# Review of an antibody Fv design against an Enterobacteriaceae TRCF domain

## The starting design and how it sat

The target was a TRCF domain-containing protein from Enterobacteriaceae; the sequence used may be a single domain of it. The binder was an antibody Fv, a heavy chain (H:) paired with a light chain (L:). Every structure and every outcome below was computed by a model; none was measured in a laboratory. Residues are numbered sequentially along each chain as shown.

Target: PALIPEDYLPDVHARLILYKRIANAPDEEGLRELQVEMIDRFGLLPDPAKNLMRLTLLKLQAEKLGILKVDAGPQGGRIEFAADTQVDPLVG

Starting design: VH: QVQLVESGGNVVQPGRSLRLSCTASGFTVSENYMHWVRQAPDKGLEWVAIIYRNSGRKFYADSVKGRFTISRDNSKDTLYLQMNSLRAEDTAVYYCAKELSEDSLSSSLGVWGQGTTVTVSS VL: DIQMTQSPSTLSASVGDRVTITCRASQSILNELAWYQQKPGKAPKLLIYKASSLESGVPSRFSGSGSGTEFTLTISGLQPDDFATYYCQQDYYRITFGQGTKVEIK

Predicted structure:
């Protein structure tokens, strides 16, 4: 799973704000800065939250290569390709 | 091919300042996360500082915060460590190091220089 | 800070032995652990990253395992070239290193 667990951060509004900030991270470095902020404020990331960060990193890397869309959700992610991409559609 | 070379280590008295340099070849300093790590004589490794690749944001170990400044000159592919108010416990070999470029969320250090020695003694 | 504790501090072994070094983290670091080899007078060399991934050019007799708070570095078939000090490093949050394990070859 890829999510921010309730037992890590019980405040629903805080989780929704973080989901938005993660989704809107401008680049890999912005995501890294956000990870540091989360750890500083709430403690080390549990596995589901770490998975969310890793999927978001993959999305940002794919966007640099011209892949149109990487969706990350509680159960995983999927990838949509740019028209001129020669990449295998299955990405681990 | 990829190399880091430190320089500027010296013997200095407590309270003095020293600037270390680290020249990179085979890669661009500003495109990588760069660190300073030190090792006191017959002791283990201690992380000192990091500079972020795009933003240039800087973080320091508590033991050096307020006294040391990491910086870079992108036109020269050179990393610096300005060390002020030096203390005996700052005596160490100082290494510059580059993170692995494959994972922006991990700080594994794939390339190290050979180090430069700083001795702080009266 | 996350404290990293290595055991043993010193280890004596013969060529051909299987050697295991343990590293324990004071808090869970998932798989964000690296292992380094350092020979006297030389810079550290990265062996293993992300707990189990072997760095390019490192002999396959080196392997890493573990997650969470307990990690191991294993040298299968110890060679004379493996005489060195080994450090673990968490690279998850505010880098810290273990105190080192010196491997002495009899």
């Amino acid at each position: 799973p890829a999510l921010i667990p309730e037992d890590y951060l019980p405040d629903v509004h805080a989780r929704l704000i973080l989901y938005k900030r993660i989704a809107n991270a401008p680049d890999e470095e912005g995501l890294r800065e956000l990870q540091v902020e989360m750890i500083d404020r709430f403690g080390l990331l549990p596995d589901p939250a770490k998975n969310l960060m890793r999927l978001t990193l993959l999305k940002l890397q794919a966007e640099k290569l011209g892949i149109l869309k990487v969706d990350a959700g509680p159960q995983g992610g999927r990838i949509e390709f740019a028209a001129d991409t020669q990449v295998d559609p299955l990405v681990g | 091919q990829v190399q880091l070379v430190e320089s500027g280590g010296n013997v200095v008295q407590p309270g003095r300042s020293l600037r270390l340099s680290c020249t990179a070849s085979g890669f661009t300093v500003s495109e990588n996360y760069m660190h300073w790590v030190r090792q006191a004589p017959d002791k283990g490794l201690e992380w000192v500082a990091i500079i972020y690749r795009n933003s240039g944001r800087k973080f320091y170990a508590d033991s050096v915060k307020g006294r040391f400044t990491i910086s870079r000159d992108n036109s020269k592919d050179t990393l610096y460590l300005q060390m002020n108010s030096l203390r005996a416990e700052d005596t160490a070999v100082y290494y510059c190091a580059k993170e692995l470029s494959e994972d922006s969320l991990s700080s594994s250090l794939g390339v190290w220089g050979q180090g430069t020695t700083v001795t702080v003694s009266s | 800070d996350i404290q990293m504790t290595q055991s043993p501090s010193t280890l004596s072994a013969s060529v051909g032995d299987r050697v295991t070094i343990t590293c324990r983290a004071s808090q869970s670091i998932l798989n964000e652990l690296a292992w380094y080899q350092q020979k006297p007078g030389k810079a550290p060399k990265l062996l293993i990253y992300k707990a189990s991934s072997l760095e390019s050019g490192v002999p396959s007799r080196f392997s890493g395992s573990g997650s969470g708070t307990e990690f191991t570095l294993t040298i299968s078939g110890l060679q004379p070239d493996d005489f060195a000090t080994y450090y673990c490093q968490q690279d998850y949050y505010r880098i810290t290193f273990g105190q080192g394990t010196k491997v002495e070859i009899k």

The modelled site was mostly helical. The heavy chain sat over an acidic stretch of the target, Glu28, Glu29 and Glu33, with Arg32 among them. H:Tyr33 and H:Tyr52 lay against this stretch, H:Arg53 paired with target Glu28, and H:Asn54 and H:Ser55 hydrogen-bonded to target Glu29. From CDR-H3, H:Glu99 paired with target Arg32, H:Asp103 paired with target Arg54, and H:Leu105 filled a patch around target Met53 and Leu57.

The light chain covered target Ile39, Asp40, Leu44, Asp47 and Lys50, mainly through L:Leu30, L:Glu32, L:Tyr92 and L:Tyr93. One awkward feature was L:Lys50, close to the like-charged target Arg54.

## Trial 1: H:R57N

The mutation H:R57N, in CDR-H2, scored above the starting design and became the incumbent. H:Arg57 had made only marginal contact with target Glu33, whereas H:Asn57 hydrogen-bonded to it. That new polar contact with an acidic residue probably helped. H:Leu105 also gained packing on target Leu31.

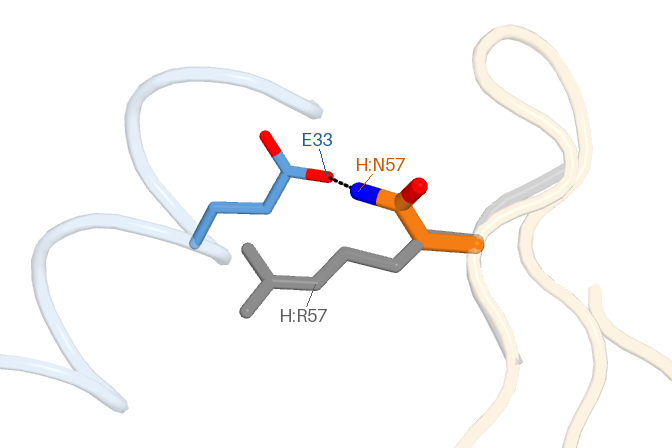
H:R57N beside target Glu33, with the old side chain in gray, the new one in orange and the target residue in blue. These views use one predicted model apiece and draw its polar contacts as dashes; some don't hold up in repeat predictions, and the text doesn't count them.

## Trial 2: H:N54H

H:N54H, also in CDR-H2, was disfavored by the calculation, and the incumbent stood. H:Asn54 had both packed on target Glu29 and hydrogen-bonded to it through its backbone. H:His54 kept the backbone bond but lost the packing, which may account for the drop.

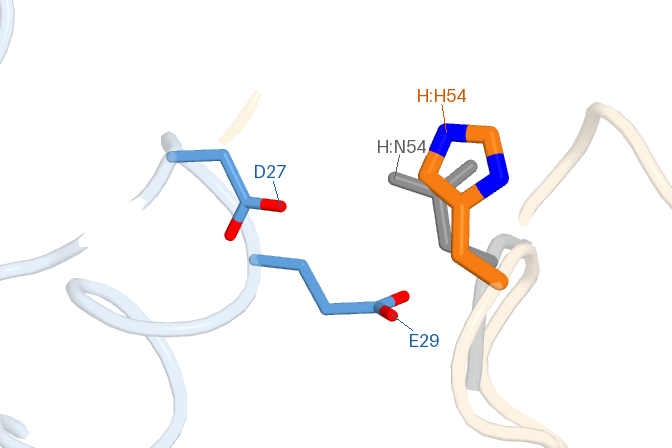
H:N54H near target Asp27 and Glu29.

## Trial 3: H:S107P

The predicted effect of H:S107P was negative, so the incumbent was kept. In CDR-H3, H:Ser107 had hydrogen-bonded to target Arg32; H:Pro107 could only pack on it. Proline's side chain cannot hydrogen-bond, a likely cost beside a charged arginine.

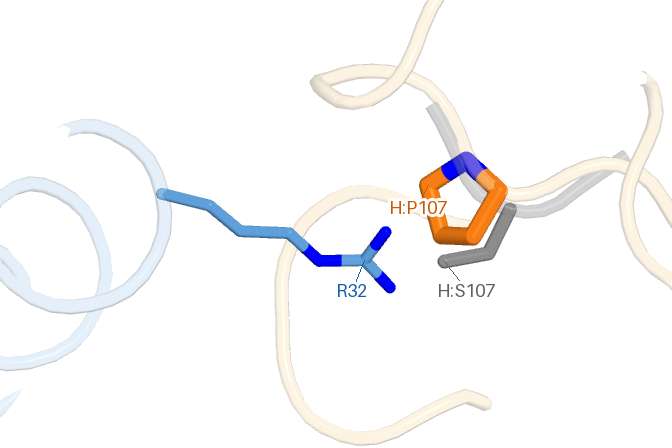
H:S107P beside target Arg32.

## Trial 4: H:S104A with L:Y93T

The pair H:S104A and L:Y93T was far inferior to the incumbent by the score and was dropped. H:Ser104 had hydrogen-bonded to target Glu28; H:Ala104 merely packed there, though its backbone bond to target Arg32 survived. L:Tyr93 had packed on target Ile39, Asp40 and Leu44 and hydrogen-bonded to Asp40; L:Thr93 kept only the contact with Ile39. L:Arg94 gained a salt bridge with target Asp40, while L:Glu32 lost its own with Lys50. Losing the large aromatic side chain may have mattered, but the trial cannot separate the two mutations.

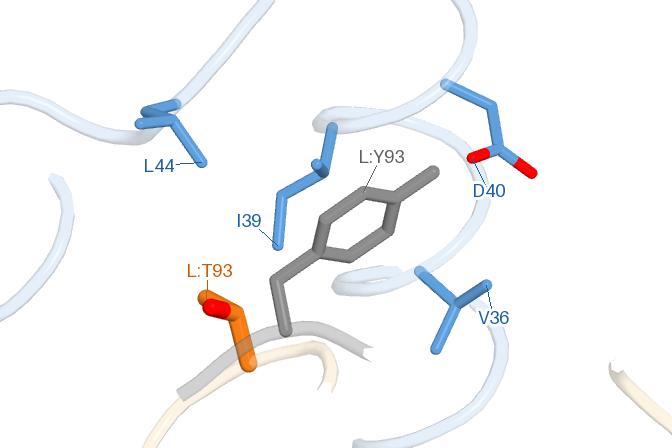
L:Y93T near target Val36, Ile39, Asp40 and Leu44.

## Trial 5: H:N54T with H:S104G and H:L105G

Combining H:N54T, H:S104G and H:L105G produced a strongly negative predicted effect, and the incumbent stayed. H:Thr54 retained the backbone bond to target Glu29 but not the packing. H:Gly104 lost both hydrogen bonds made by H:Ser104. H:Leu105 had packed on target Leu31, Arg32, Met53, Arg54 and Leu57; H:Gly105 held no steady contact. The salt bridges from H:Asp103 to target Arg54 and from L:Glu32 to Lys50 disappeared too. Glycine has no side chain to fill a greasy patch, a plausible part of the loss, though the three changes were never separated.

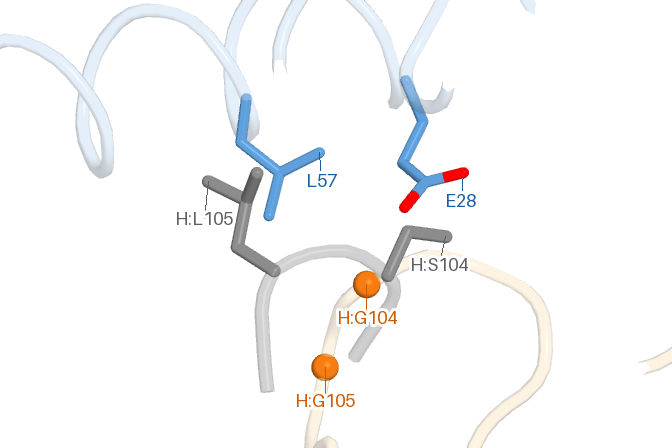
H:L105G and H:S104G near target Glu28 and Leu57, with the old binder laid onto the new pose.

## Trial 6: H:Y52K

On its own, H:Y52K scored far below the incumbent and was not carried forward. H:Tyr52 had packed across target Glu29, Arg32 and Glu33. The model could not place H:Lys52 reliably, so its contacts remain unknown. Lysine does bring a charge that could suit the glutamates, but it lacks tyrosine's aromatic surface, which seems to have counted for more.

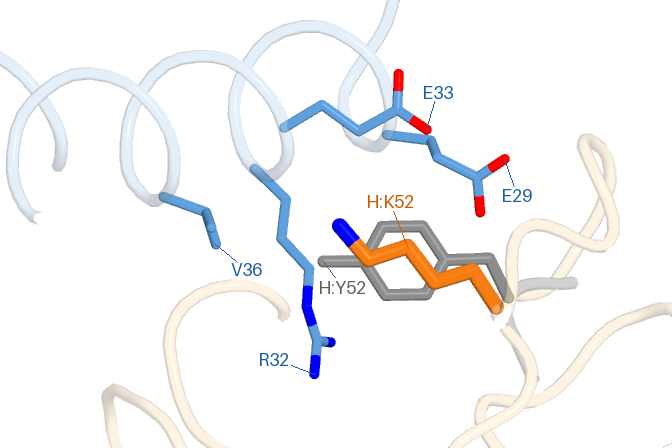
H:Y52K near target Glu29, Arg32, Glu33 and Val36, with the variant laid onto the earlier design's pose.

## Trial 7: H:S55D with L:Y93K

H:S55D and L:Y93K together were heavily disfavored by the calculation, leaving the incumbent in place. H:Ser55 had hydrogen-bonded to target Glu29 and Glu33, and L:Tyr93 had covered target Ile39, Asp40 and Leu44. Neither replacement was placed reliably. An aspartate facing two glutamates probably invited repulsion, but how much each mutation contributed is unresolved.

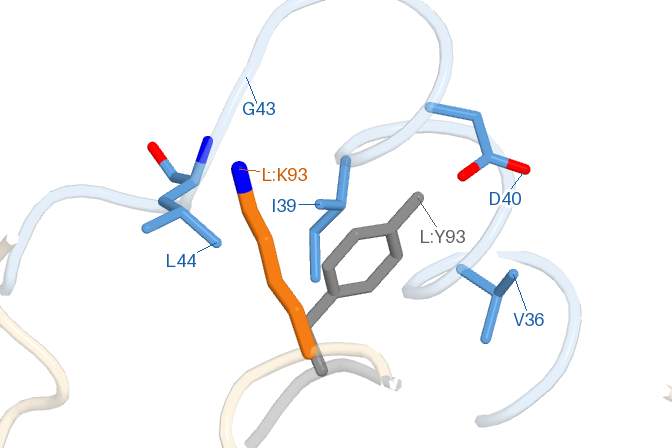
L:Y93K near target Val36, Ile39, Asp40, Gly43 and Leu44, with the variant laid onto the earlier design's pose.

## Trial 8: H:I50L with H:N54R

With H:I50L and H:N54R, the score was about level with the incumbent, which was retained. Residue 50 made only marginal contact with target Arg32 before and after. H:Arg54 kept the backbone bond to target Glu29 and gained a salt bridge with Asp27, but lost the packing on Glu29; H:Ser104 also lost its hydrogen bond to Glu28. These gains and losses may have offset one another.

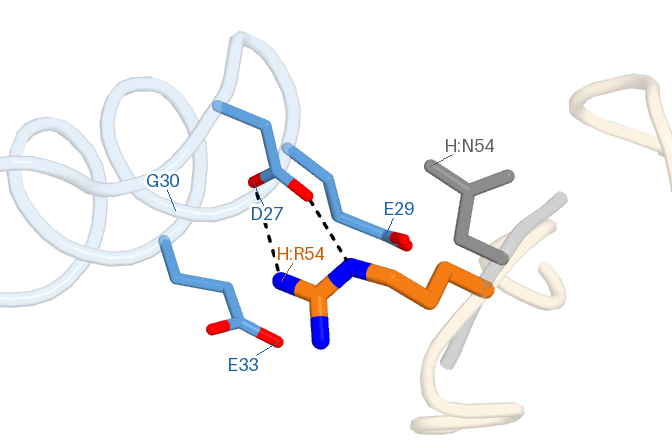
H:N54R near target Asp27, Glu29, Gly30 and Glu33.

## Trial 9: H:D103G with L:Y92T

The combination of H:D103G and L:Y92T was superior to the incumbent by the score and replaced it. On paper it gave up a good deal. H:Asp103 lost its salt bridge with target Arg54, though the backbone of H:Gly103 now hydrogen-bonded to Gln61. L:Tyr92 had packed on target Ile39, Leu44 and Lys50 and hydrogen-bonded to the backbone of Leu45; L:Thr92 only grazed Lys50. Elsewhere, H:Tyr33 shifted its hydrogen bond from target Glu29 to Glu28, and H:Phe59 began packing on Val36. The contacts do not clearly explain the gain, nor which mutation brought it.

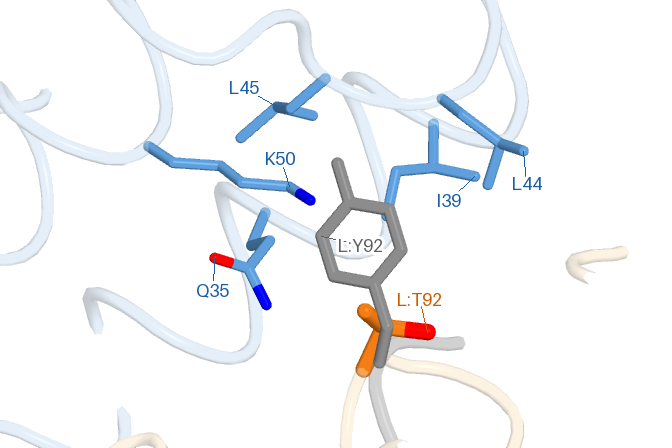
L:Y92T near target Gln35, Ile39, Leu44, Leu45 and Lys50.

## Trial 10: L:L30A

L:L30A, in CDR-L1, scored below the new incumbent and was set aside. L:Leu30 had packed on target Asp47, Lys50 and Arg54; L:Ala30 made only slight contact with all three. The smaller side chain probably left this surface poorly covered. L:Ser28 also lost its hydrogen bonds to target Asp47 and Lys50.

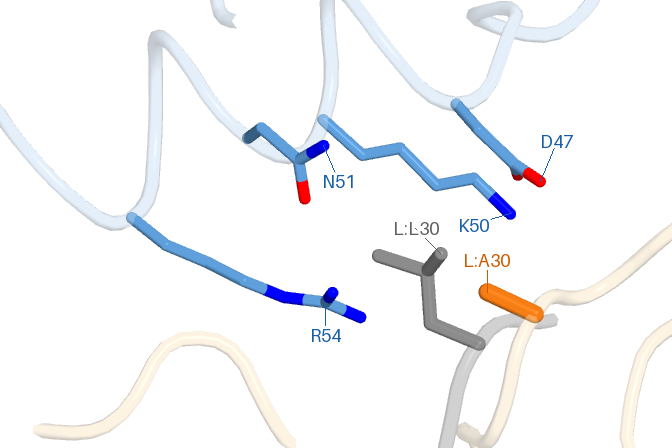
L:L30A near target Asp47, Lys50, Asn51 and Arg54.

## Trial 11: H:Y33M with H:L105F

For H:Y33M plus H:L105F, the predicted effect was strongly negative, and the incumbent held. H:Tyr33 had hydrogen-bonded to target Glu28 and packed on Glu28 and Arg32, while H:Met33 made only slight contact. H:Phe105 packed on more target residues than H:Leu105 had, adding Leu31, Arg32 and Arg54 but losing Leu57. Methionine cannot supply tyrosine's hydrogen bond, which may have hurt, yet the larger phenylalanine was not tested alone.

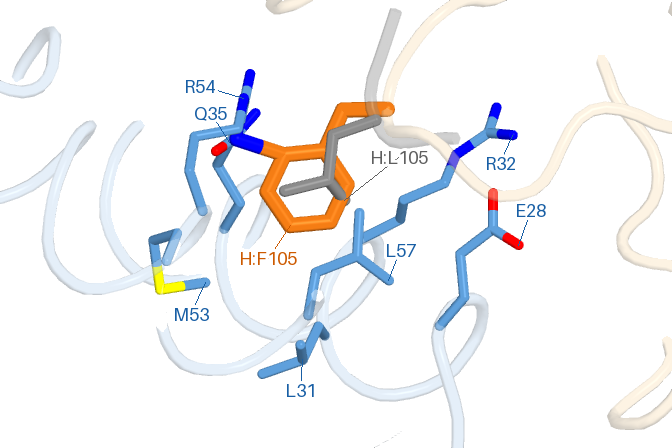
H:L105F near target Glu28, Leu31, Arg32, Gln35, Met53, Arg54 and Leu57.

## Trial 12: H:Y33Q with H:L105Q and L:Q27K

The trio H:Y33Q, H:L105Q and L:Q27K fell far below the incumbent by the score and was rejected. H:Tyr33 had served target Glu28 and Arg32, H:Leu105 had packed on Met53 and Leu57, and L:Gln27 on Leu44. None of the three new side chains was placed reliably. Polar glutamine is a poor match for the greasy patch at Met53 and Leu57, one possible contributor among three.

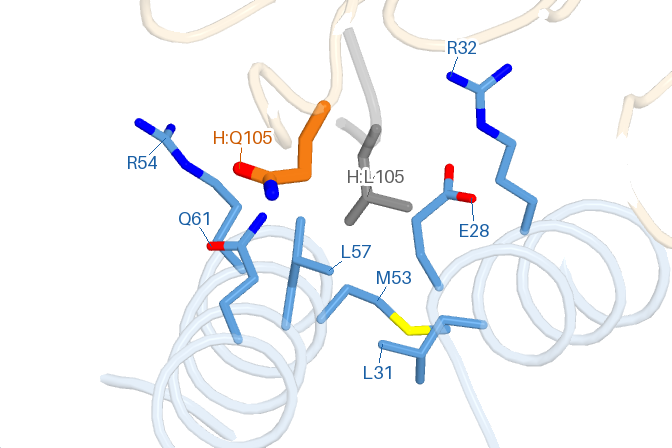
H:L105Q near target Glu28, Leu31, Arg32, Met53, Arg54, Leu57 and Gln61, with the variant laid onto the earlier design's pose.

## Trial 13: H:N57R with H:F59L and L:Q27I

H:N57R, H:F59L and L:Q27I were together favored by the calculation and became the incumbent. Residue 57 thus returned to arginine, and this time H:Arg57 formed a salt bridge with target Glu33 in place of H:Asn57's hydrogen bond. H:Leu59 still packed on target Val36, and L:Ile27 on Leu44, where L:Ile2 joined it. Opposite charges at Glu33 plausibly helped, but the trial does not isolate any of the three.

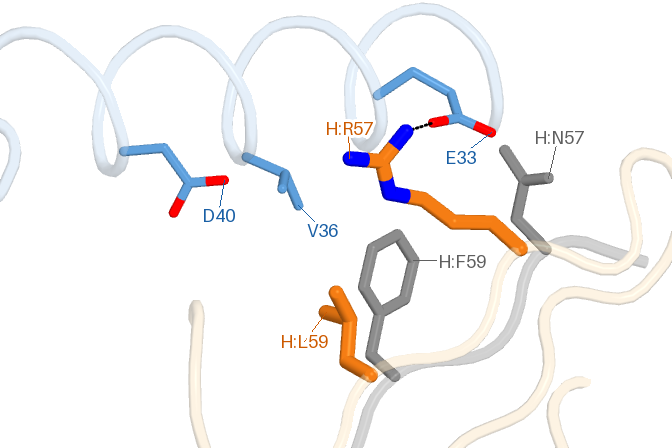
H:N57R and H:F59L near target Glu33, Val36 and Asp40.

## Trial 14: H:R53K with L:L30I and L:E32P

H:R53K, L:L30I and L:E32P together were inferior to the incumbent by the score and were discarded. H:Lys53 preserved both the salt bridge with target Glu28 and the backbone bond to Glu29. L:Ile30 packed only on target Asp47, giving up Lys50 and Arg54, and L:Pro32 lost even the slight contact L:Glu32 had made with Arg54. Hydrogen bonds from L:Ser28 to Asp47 and from L:Asn31 to Arg54 also vanished. The visible losses lay in CDR-L1, the likelier source of the drop.

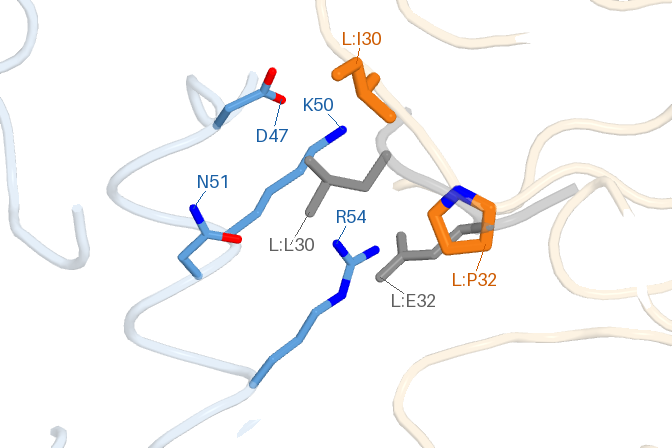
L:L30I and L:E32P near target Asp47, Lys50, Asn51 and Arg54.

## Trial 15: H:E102P

H:E102P left the score essentially unchanged, so the incumbent stayed. Neither H:Glu102 nor H:Pro102 held a steady contact with the target, which fits a neutral result, although H:Asn54 lost a hydrogen bond to target Glu29.

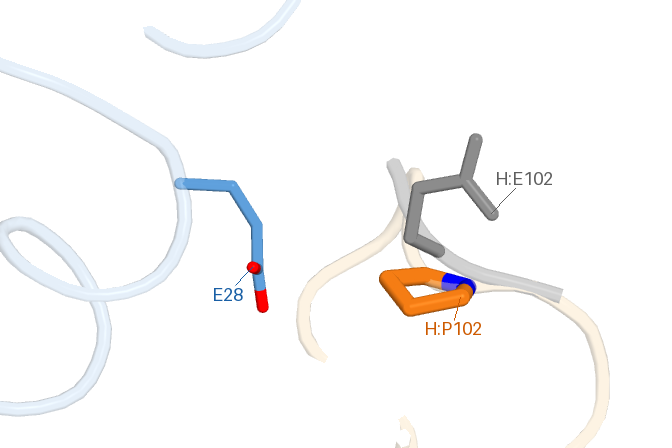
H:E102P shown with target Glu28.

## Trial 16: H:V29I with H:E31S and H:E102P

Adding H:V29I and H:E31S to H:E102P again scored about level with the incumbent, which was kept. All three positions lacked steady target contacts before and after. L:Glu32 gained a salt bridge with target Arg54, without a visible benefit to the score.

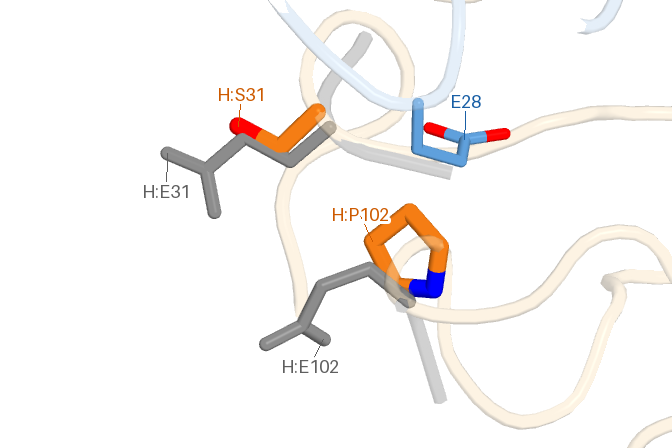
H:E102P and H:E31S shown with target Glu28.

## Trial 17: L:I29F

The predicted effect of L:I29F was negative, and the incumbent stood. L:Ile29 had barely met target Lys50; L:Phe29 touched Asp47 and Lys50 just as lightly. L:Glu32 gained a salt bridge with target Arg54, but L:Ser28 lost its hydrogen bond to Asp47. The bulkier ring may have disturbed CDR-L1.

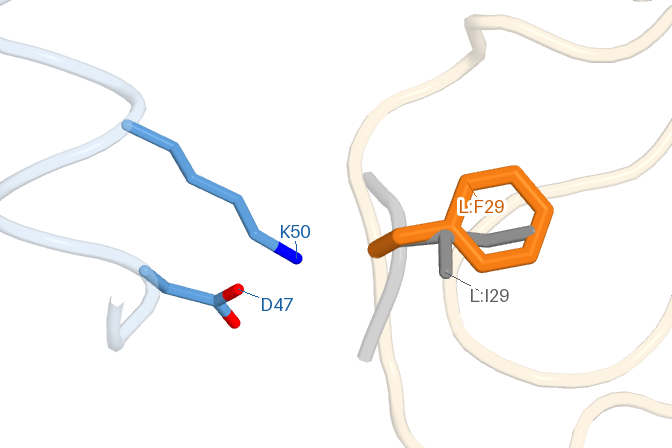
L:I29F near target Asp47 and Lys50.

## The final design

The incumbent from trial 13 was the overall best, scoring far above the starting design. It differed from the start by H:F59L, H:D103G, L:Q27I and L:Y92T, with H:Arg57 restored. Confidence in its modelled interface was only moderate, and whether it binds is unknown.

Final design: VH: QVQLVESGGNVVQPGRSLRLSCTASGFTVSENYMHWVRQAPDKGLEWVAIIYRNSGRKLYADSVKGRFTISRDNSKDTLYLQMNSLRAEDTAVYYCAKELSEGSLSSSLGVWGQGTTVTVSS VL: DIQMTQSPSTLSASVGDRVTITCRASISILNELAWYQQKPGKAPKLLIYKASSLESGVPSRFSGSGSGTEFTLTISGLQPDDFATYYCQQDTYRITFGQGTKVEIK

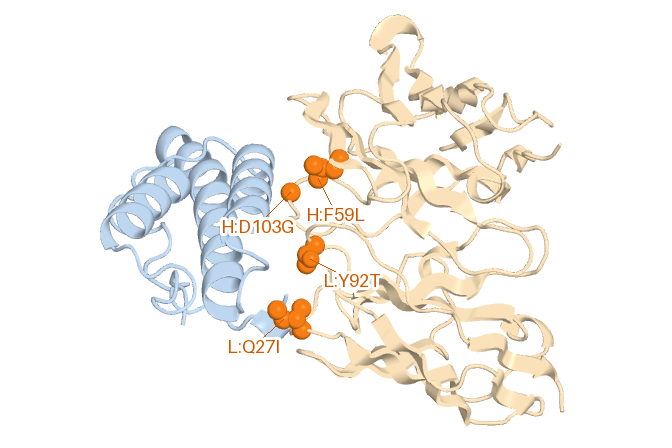
The whole final complex, with the target in pale blue, the binder in pale orange and the side chains that differ from the start as orange spheres.

## What this target wants from a binder

The predictions favored a heavy chain that answers the acidic stretch at target Glu28, Glu29 and Glu33. The clearest single result there was H:Tyr52: keep its broad aromatic side chain, and avoid lysine. H:Tyr33 looks worth keeping for its contacts with Glu28, though its replacements were tested only in combinations. H:Ser55 suits the glutamates as a small polar residue, and aspartate looks risky. At residue 57, a side chain that engages Glu33 is favored, whether asparagine or a well-placed arginine. H:Asn54 is best left alone: histidine cost score, while arginine, tested alongside H:I50L, was neutral.

In CDR-H3, H:Leu105 faces the greasy patch at Met53 and Leu57. Glycine, glutamine and phenylalanine there all appeared in heavily disfavored combinations, so leucine is the safe choice, not a proven necessity. H:Ser107 should stay polar rather than become proline. H:Ser104 also merits caution, since alanine and glycine were tried only in losing combinations. The salt bridge of H:Asp103 appears dispensable, at least alongside L:Y92T.

On the light chain, the predictions favored keeping L:Leu30 over alanine, and probably over isoleucine, to cover Asp47, Lys50 and Arg54. L:Tyr93 appears valuable against Ile39 and Asp40, though never tested alone. Near Leu44, a greasy residue at L:27 is a reasonable choice, and lysine a doubtful one. Bulk at L:29 is best avoided. Positions without steady contacts, such as H:102, offered little to gain.